The target, a bacteriocin immunity protein from Ligilactobacillus: MINWFSGGKERSKNTIDLLIDLHKSFSDSDSYSEKEVCELIRKYIRELKNPSYPVPYILNNFNLEFSKLLRIYKINLTDYQSNLLKCIRKVSNIRYGFNI

The starting binder, a nanobody: QVQLQESGGGLVQAGGSLRLSCAASGRTSSINVMGWYRQAPGKERELVATITSNGGTNYADSVRGRFTIARDNAKNTVYLQMNSLNPEDTAVYYCNAATVDDGGYYITYYWGQGTQVTVSS

This is the structural model for those sequences.
Amino acid sequence: MINWFSGGKERSKNTIDLLIDLHKSFSDSDSYSEKEVCELIRKYIRELKNPSYPVPYILNNFNLEFSKLLRIYKINLTDYQSNLLKCIRKVSNIRYGFNI
Amino acid sequence: QVQLQESGGGLVQAGGSLRLSCAASGRTSSINVMGWYRQAPGKERELVATITSNGGTNYADSVRGRFTIARDNAKNTVYLQMNSLNPEDTAVYYCNAATVDDGGYYITYYWGQGTQVTVSS
């Protein structure tokens, strides 16, 4: 039996995990605005599966587009969602073994 | 192609503790996120806690500080430790796993059959 707890071999798997968790937190709603958020999250999961740019750059773009949707639709994040977004923002700013 | 089996539910007095288990089988290496949801009679199913493949955790506000989600890599099992239980925690608790296909087009959610938790006053 393969143990999923030992981590994946996919590119950007930790970041994809965070986006899937965030997607689930919006997907229980039938509201149009939250469906738009789910579509945005899915777009970035696809991008991370086949990245054209470094992960921090992709996630910075996600953060910008996500924030725009929150403003347009006046969405208030739950503490659960805010915590996930904090984790995603850390990845967009993180140094994966780099010192610049 | 992931199967989930919950166990550990039961009847417990208010203020008590209970530990739920969720054993995963099948294509477990493809799992991105596991979590616990609950559904009380006449209410919609609600998120309780999640754990990512690297061990990051997150909790609903209603259970923060009382419940702990954890994993045991040797057993392919995720646990929910529930402390300081009150009657409002009475529900069927469901294990959930999420996967995404290689292209990122489809997120698939798998559910266990549920385990009843009843907290008596």

The site centres on a target helix bearing Asp17, Ile20, Asp21, His23 and Lys24, flanked by Ile45, Arg46 and Lys49 on one side and Tyr80 on the other. The nanobody, numbered sequentially, meets it with its CDR loops and some framework. All structures and binding outcomes here are computed, and none is measured.

In the starting design, Ser53 of CDR2 hydrogen bonds to the target's Asp17. Thr28 of CDR1 grazes the target's Met1 and Asn3, and Ala98 of CDR3 its Ile20. Do T28F, S53M and A98M together improve predicted recognition?

Result: No, predicted recognition worsens greatly, and no reliable pose emerges. Methionine cannot replace serine's hydroxyl bond, but all three side chains grow, so crowding is also possible.

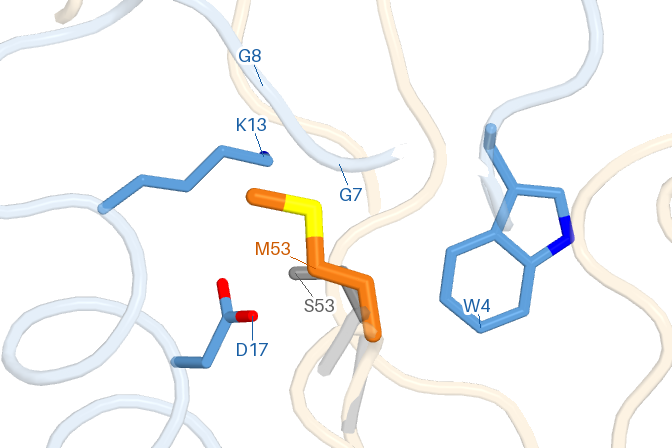
S53M with target residues Lys13 and Asp17 (old side chain gray, new orange, target blue). Here and below, any dashes link polar atoms that lie close in one sampled model; some don't hold up in repeat predictions, and the text doesn't count them.

The binder's Asn32, in CDR1, hydrogen bonds to the target's Asp17 and rests on its Ile20. Should we expect N32L to leave binding intact, or change it?

Result: Predicted binding changes, much for the worse, with no dependable pose. Leucine is similar in size but cannot donate a side-chain hydrogen bond, which suggests that the link to Asp17 matters.

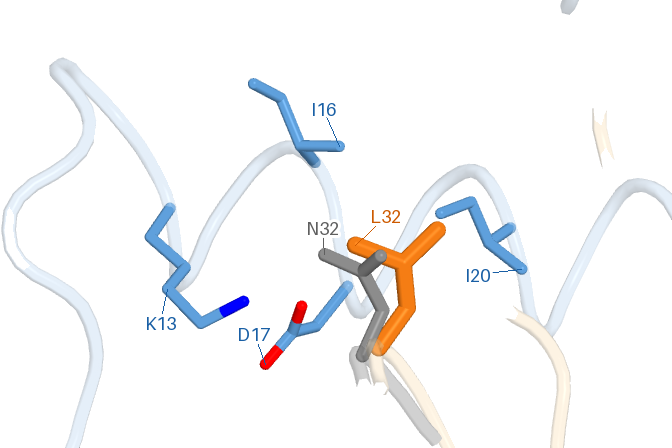
N32L with target residues Asp17 and Ile20.

Ile107 of CDR3 lies against the target's Ile20, His23 and Ile45, while Tyr59 of CDR2 brushes its Tyr80. Up, down or flat: where do Y59W and I107D take predicted binding?

Result: Down, steeply, leaving the pose uncertain. Burying a carboxylate in a largely hydrophobic patch is the likelier cost, though the tryptophan may contribute.

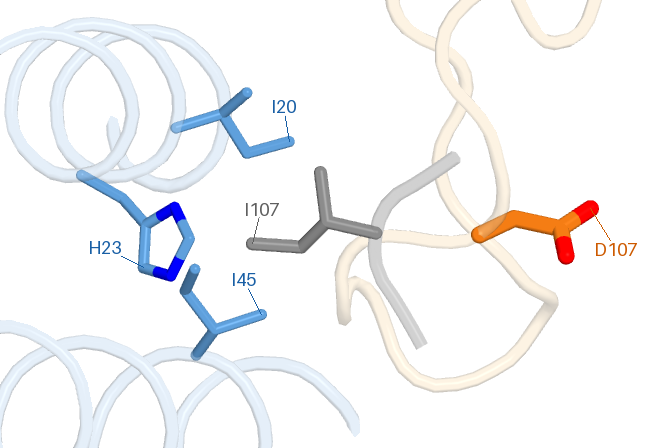
I107D with target residues Ile20, His23 and Ile45.

Tyr105 of CDR3 leans on the target's Arg46, and the binder's Ser53 bonds to Asp17. Do S53D and Y105L improve modelled complementarity?

Result: No, predicted binding worsens sharply, and the model cannot place the binder with confidence. The new Asp53 would probably repel the target's Asp17, although the leucine's share is unknown.

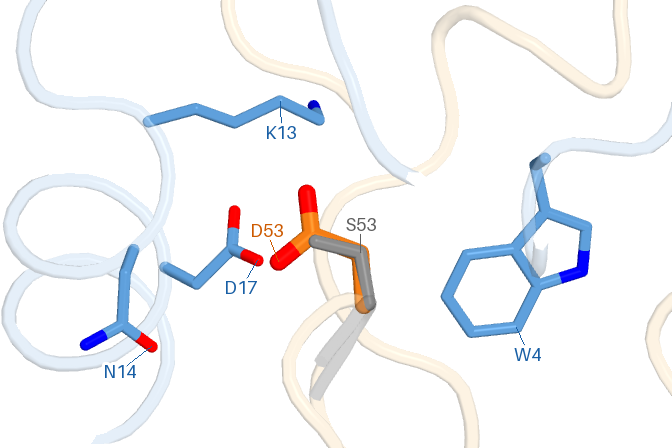
S53D with target residues Lys13 and Asp17.

Asn58 of CDR2 packs against the target's Tyr80 and hydrogen bonds to its backbone. Gly104 of CDR3 skims the target's Arg42, Ile45, Arg46 and Lys49. Is the N58K, G104F variant predicted to bind more strongly than the best design so far?

Result: No, far more weakly, without a trustworthy pose. Lysine may lose the backbone bond, or phenylalanine may not fit where glycine sat.

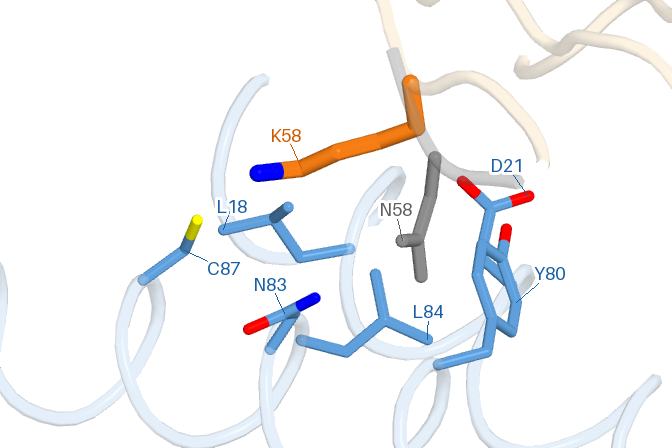
N58K with target residues Tyr80, Asn83 and Leu84.

The binder's Tyr59, Ala98 and Gly103 make only glancing contact, respectively with the target's Tyr80, its Ile20 and the area around its Lys49. Do Y59D, A98M and G103N improve predicted recognition?

Result: No, predicted recognition is far poorer and the pose unresolved. Such faint contacts do not explain the loss, which may arise from the nanobody's own shape.

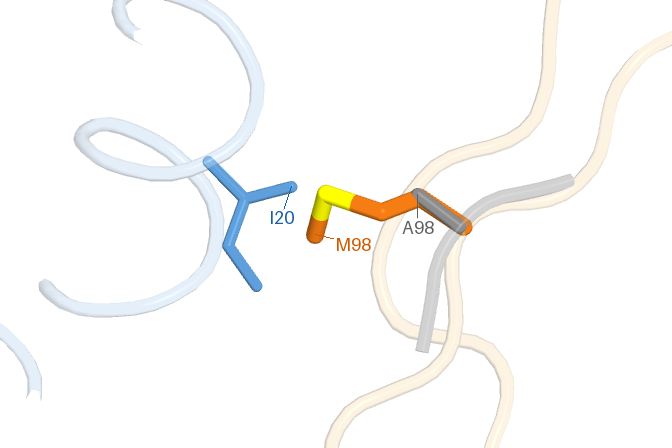
A98M with target residue Ile20.

The binder's Asn32 and Ser53 both hydrogen bond to the target's Asp17. Should we expect N32F with S53R to preserve binding, or alter it?

Result: Predicted binding alters greatly for the worse, and no convincing pose forms. Arginine could pair with an aspartate, but phenylalanine, like leucine, removes the amide at position 32, which may be enough.

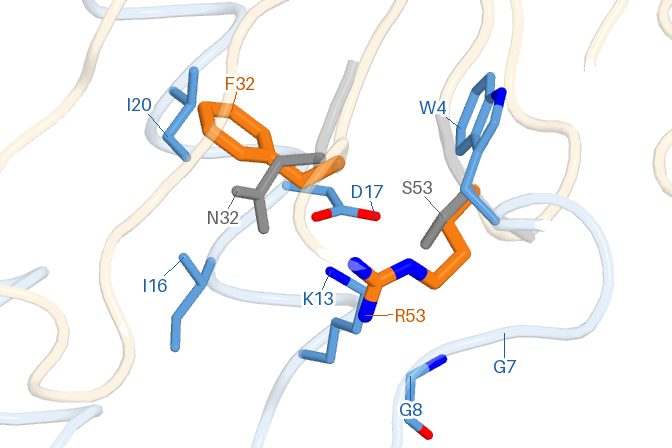
N32F and S53R with target residues Lys13, Asp17 and Ile20.

Thr50 of CDR2 hydrogen bonds to the target's Asp21 and Tyr80, and the binder's Tyr105 rests on Arg46. Do T50Y and Y105W send predicted binding up, send it down or leave it flat?

Result: Far down, with no firm pose. A tyrosine ring may be too large for threonine's polar niche, but the tryptophan could also interfere.

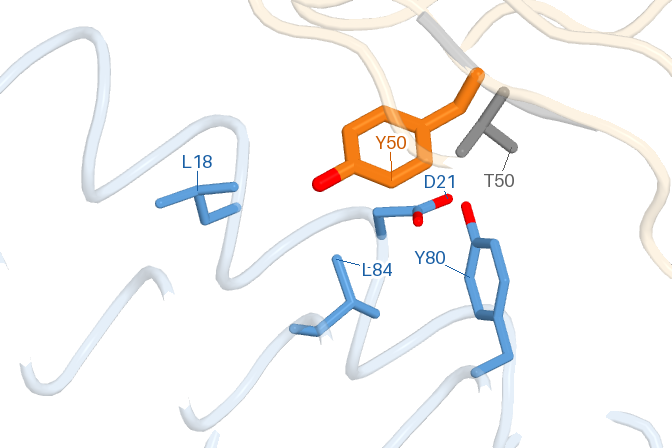
T50Y with target residues Asp21 and Tyr80.

Ile31 of CDR1 only just reaches the target's Lys13. Does I31L improve modelled complementarity?

Result: Yes, predicted binding improves, and this variant becomes the best design so far. Yet Leu31 makes no lasting target contact, and the binder's Ile107 loses its packing on Ile20. The contacts do not account for the gain.

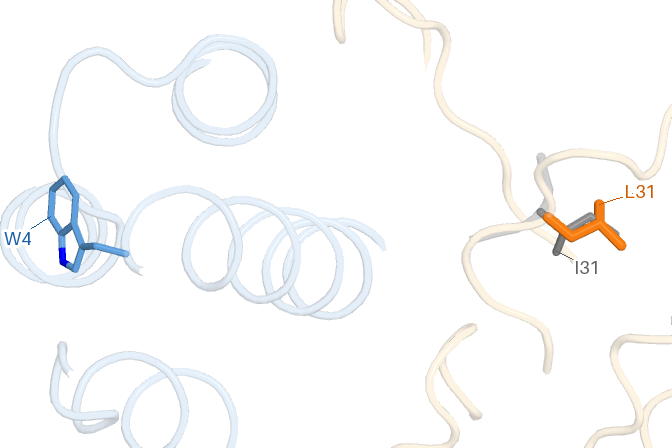
I31L with target residue Trp4.

With Leu31 carried forward, the binder's Ser53 still bonds to the target's Asp17 through both backbone and side chain. Is the S53T variant a stronger predicted binder?

Result: No, it is predicted to be weaker. Thr53 keeps those bonds and adds packing on the target's Lys13, so lost contacts are not the explanation. Branching close to the backbone may suit this loop poorly.

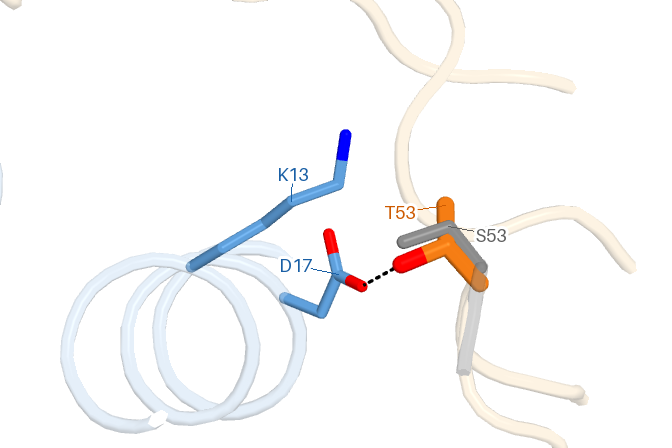
S53T with target residues Lys13 and Asp17.

Thr52 of CDR2 sits against the target's Asp17. The binder's Tyr105 rests on Arg46, its backbone now bonded to the target's Arg42. Do T52W and Y105D improve predicted recognition?

Result: Yes, predicted recognition improves, and both changes are kept. Trp52 spreads across the target's Asp17, Leu18, Asp21 and Leu84 and hydrogen bonds to Asp21. Asp105 retains the backbone bond and forms a salt bridge with Arg46. In the framework, Tyr37 gains a bond to the backbone of the target's Lys24, and Arg45 a salt bridge to its Asp28, though some packing elsewhere is lost. Fuller surface coverage and matched charges are both plausible causes, and neither change is tested alone.

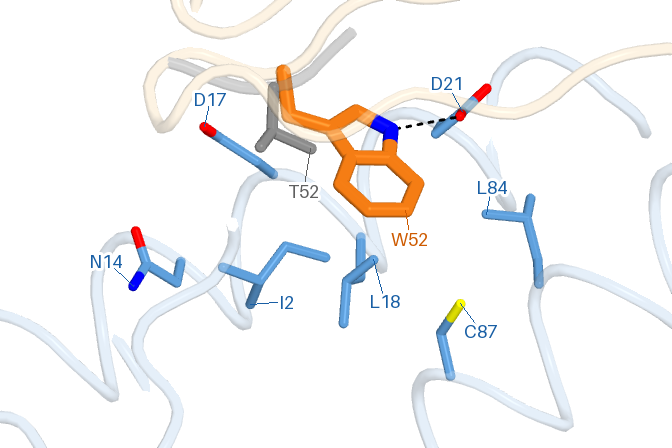
T52W with target residues Asp17, Leu18, Asp21 and Leu84.

In this updated design, the binder's Asn32 still bonds to the target's Asp17, and Gly104 hovers near its Lys49. Should we expect N32L with G104S to leave binding intact, or change it?

Result: Predicted binding changes, much for the worse. Ser104 gains a backbone bond to Lys49, and Leu32 still touches Ile20 but loses the bond to Asp17. The binder's Tyr37 and Asp105 also lose their bonds to Lys24 and Arg42. The missing amide is again the main suspect.

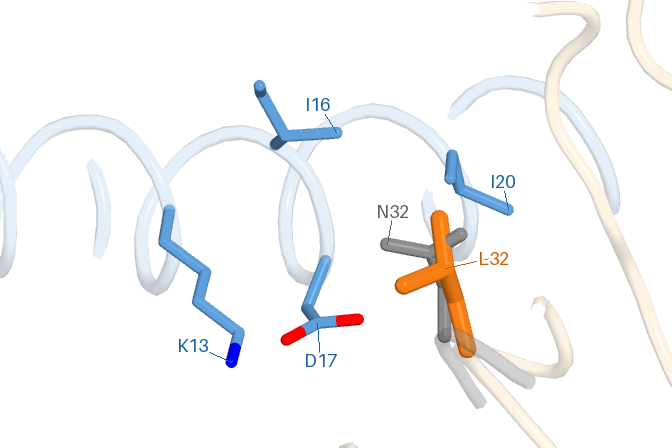
N32L with target residues Asp17 and Ile20.

The best design so far has Trp52 and Asp105 in place, with Asn32 contacting the target's Asp17 and Ile20. Up, down or flat: what does N32L alone do to predicted binding?

Result: Down, a long way, and the pose becomes unreliable. The added contacts apparently cannot make up for losing this asparagine.

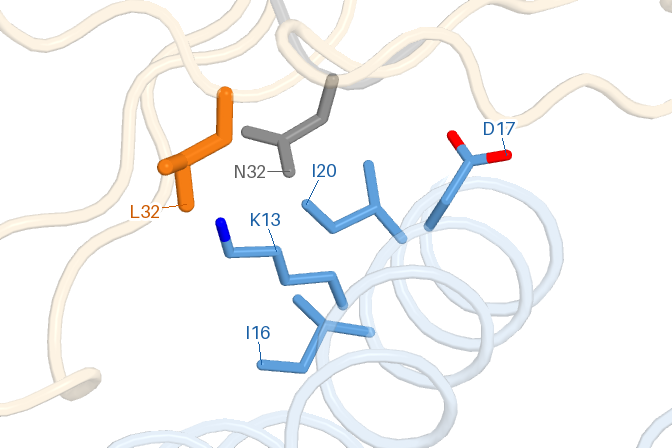
N32L with target residues Lys13, Ile16, Asp17 and Ile20.

The binder's Asn32 and Ser53 share the target's Asp17, while Gly104 lies lightly against the helix bearing Lys49. Do N32L, S53R and G104S improve modelled complementarity?

Result: No, predicted binding is far worse. The binder shifts position, and none of the new residues holds a consistent target contact. N32L is damaging by itself, so this says little about its companions.

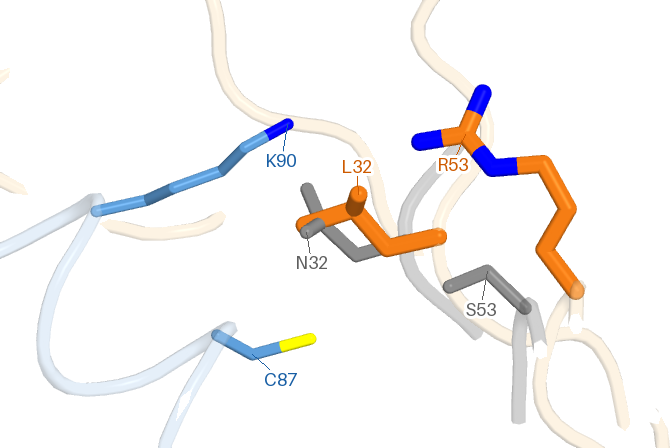
N32L and S53R with target residues Cys87 and Lys90.

The binder's Leu31 has no persistent contact with the target. Is the L31I variant, which restores the original residue, predicted to be stronger than the best design so far?

Result: No, it is predicted to be about equivalent, so Leu31 stays. Ile31 makes no regular contact either, and the binder's Asn58 loses its packing on Leu84. Leucine's earlier advantage does not show in this setting.

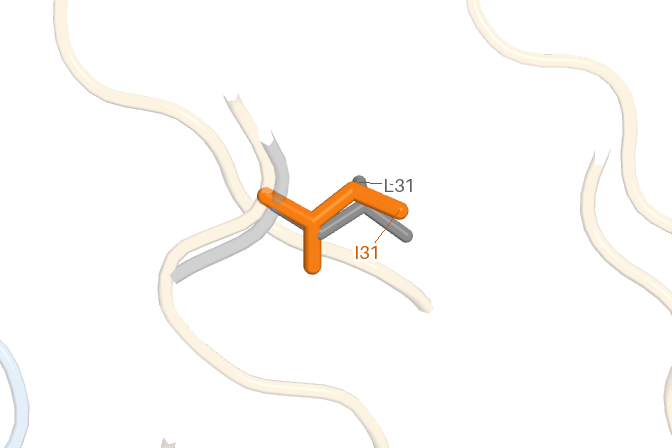
L31I, with no target residue close enough to be drawn.

The binder's Asn32 and Val33 both meet the target's Asp17, while Asn58 bonds to the backbone of its Tyr80 and lies against Tyr80 and Leu84. Do N32I, V33L and N58D improve predicted recognition?

Result: No, predicted recognition falls heavily, with no credible pose. Losing Asn32 may suffice, and aspartate at position 58 also gives up a hydrogen bond donor.

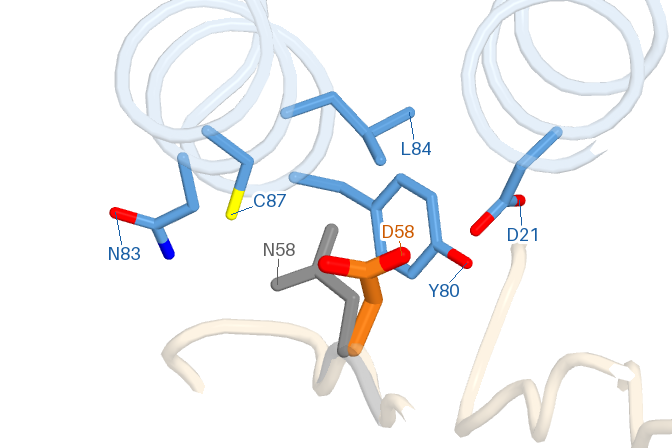
N58D with target residues Tyr80, Asn83 and Leu84.

Val33 of CDR1 nestles against the target's Asp17. Should we expect V33R to leave binding as it is, or change it?

Result: Predicted binding changes, greatly for the worse, and the binder has no settled placement. Despite the target's nearby Asp17 and Asp21, arginine probably needs more room than this position offers.

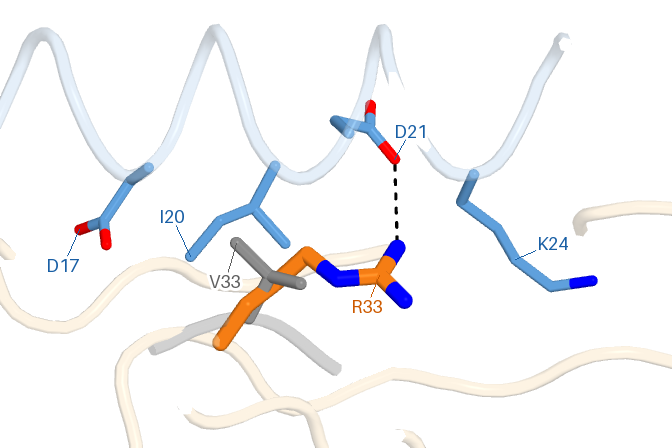
V33R with target residues Asp17, Ile20, Asp21 and Lys24.

The binder's Thr50 now hydrogen bonds to the target's Asp21, Lys24 and Tyr80. Tyr109 of CDR3 packs against and bonds to the target's His23 and Lys24. Up, down or flat: how do T50I and Y109K affect predicted binding?

Result: Sharply down, with the pose in doubt. Isoleucine lacks threonine's hydroxyl, and lysine replaces an aromatic ring with a positive charge beside Lys24. Either could be responsible.

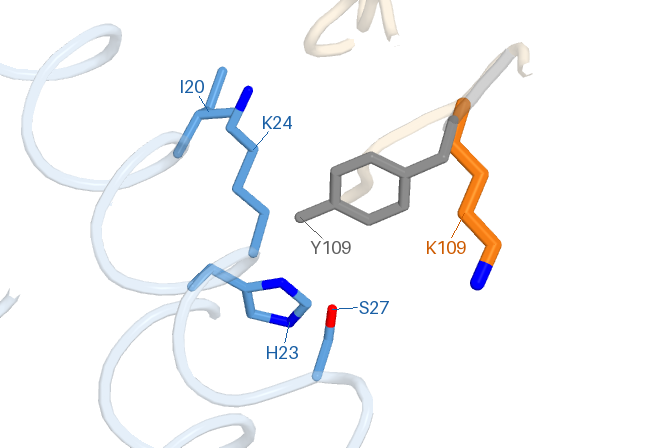
Y109K with target residues His23 and Lys24.

The binder's Leu31 stays largely clear of the target, Ser53 bonds to Asp17, and Gly104 sits near Lys49. Do L31I, S53R and G104S improve modelled complementarity?

Result: Yes, predicted binding improves, and all three are kept. Arg53 forms a salt bridge with Asp17, retains the backbone bond to it, and bonds to the backbone of the target's Lys13 despite their like charges. Ser104 adds a backbone bond to Lys49, and the binder's Ile107 regains Ile20, though Asp105 loses its backbone bond to Arg42. Since L31I alone makes little difference, the gain probably comes from Arg53, Ser104 or both. Unlike earlier variants carrying either, this one retains Asn32.

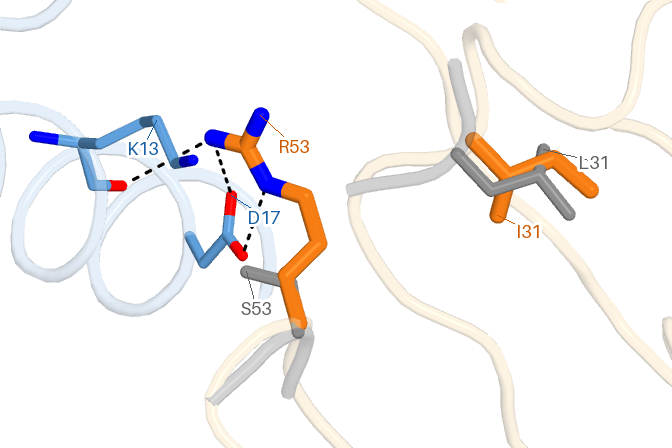
S53R and L31I with target residues Lys13 and Asp17.

That variant is the best overall. It differs from the start by T52W, S53R, G104S and Y105D, and is predicted to bind far better, with a confidently modelled interface.

Its sequence: QVQLQESGGGLVQAGGSLRLSCAASGRTSSINVMGWYRQAPGKERELVATIWRNGGTNYADSVRGRFTIARDNAKNTVYLQMNSLNPEDTAVYYCNAATVDDGSDYITYYWGQGTQVTVSS

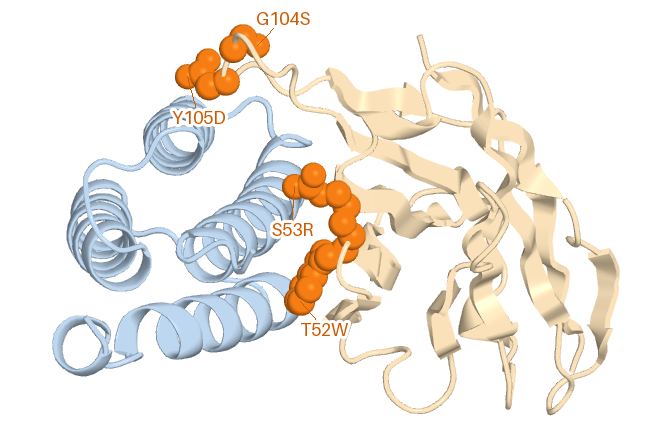
The final complex, target pale blue and binder pale orange, with side chains that differ from the start as orange spheres.

The predictions favor a binder that surrounds the target's Asp17 with hydrogen bond donors. Asn32 is the best supported, since every hydrophobic replacement tried accompanies a large predicted loss. Beside it they favor compact valine at 33 over arginine, whereas position 53 accommodates an arginine that pairs with Asp17.

The remaining preferences rest on contacts and combined changes, so they are less certain. The favored design covers the target's Leu18 and Leu84 with tryptophan at 52, answers its Arg42 and Arg46 with aspartate at 105, and bonds to its Lys49 through the CDR3 backbone, including Ser104. It keeps a small hydroxyl at 50 for Asp21, an amide at 58 for Tyr80, a hydrophobic side chain at 107 for Ile20 and Ile45, and tyrosine at 109 for His23 and Lys24. The predictions argue against stripping out these polar groups, adding bulk at 33 or 50, or placing an acid at 53 or 107.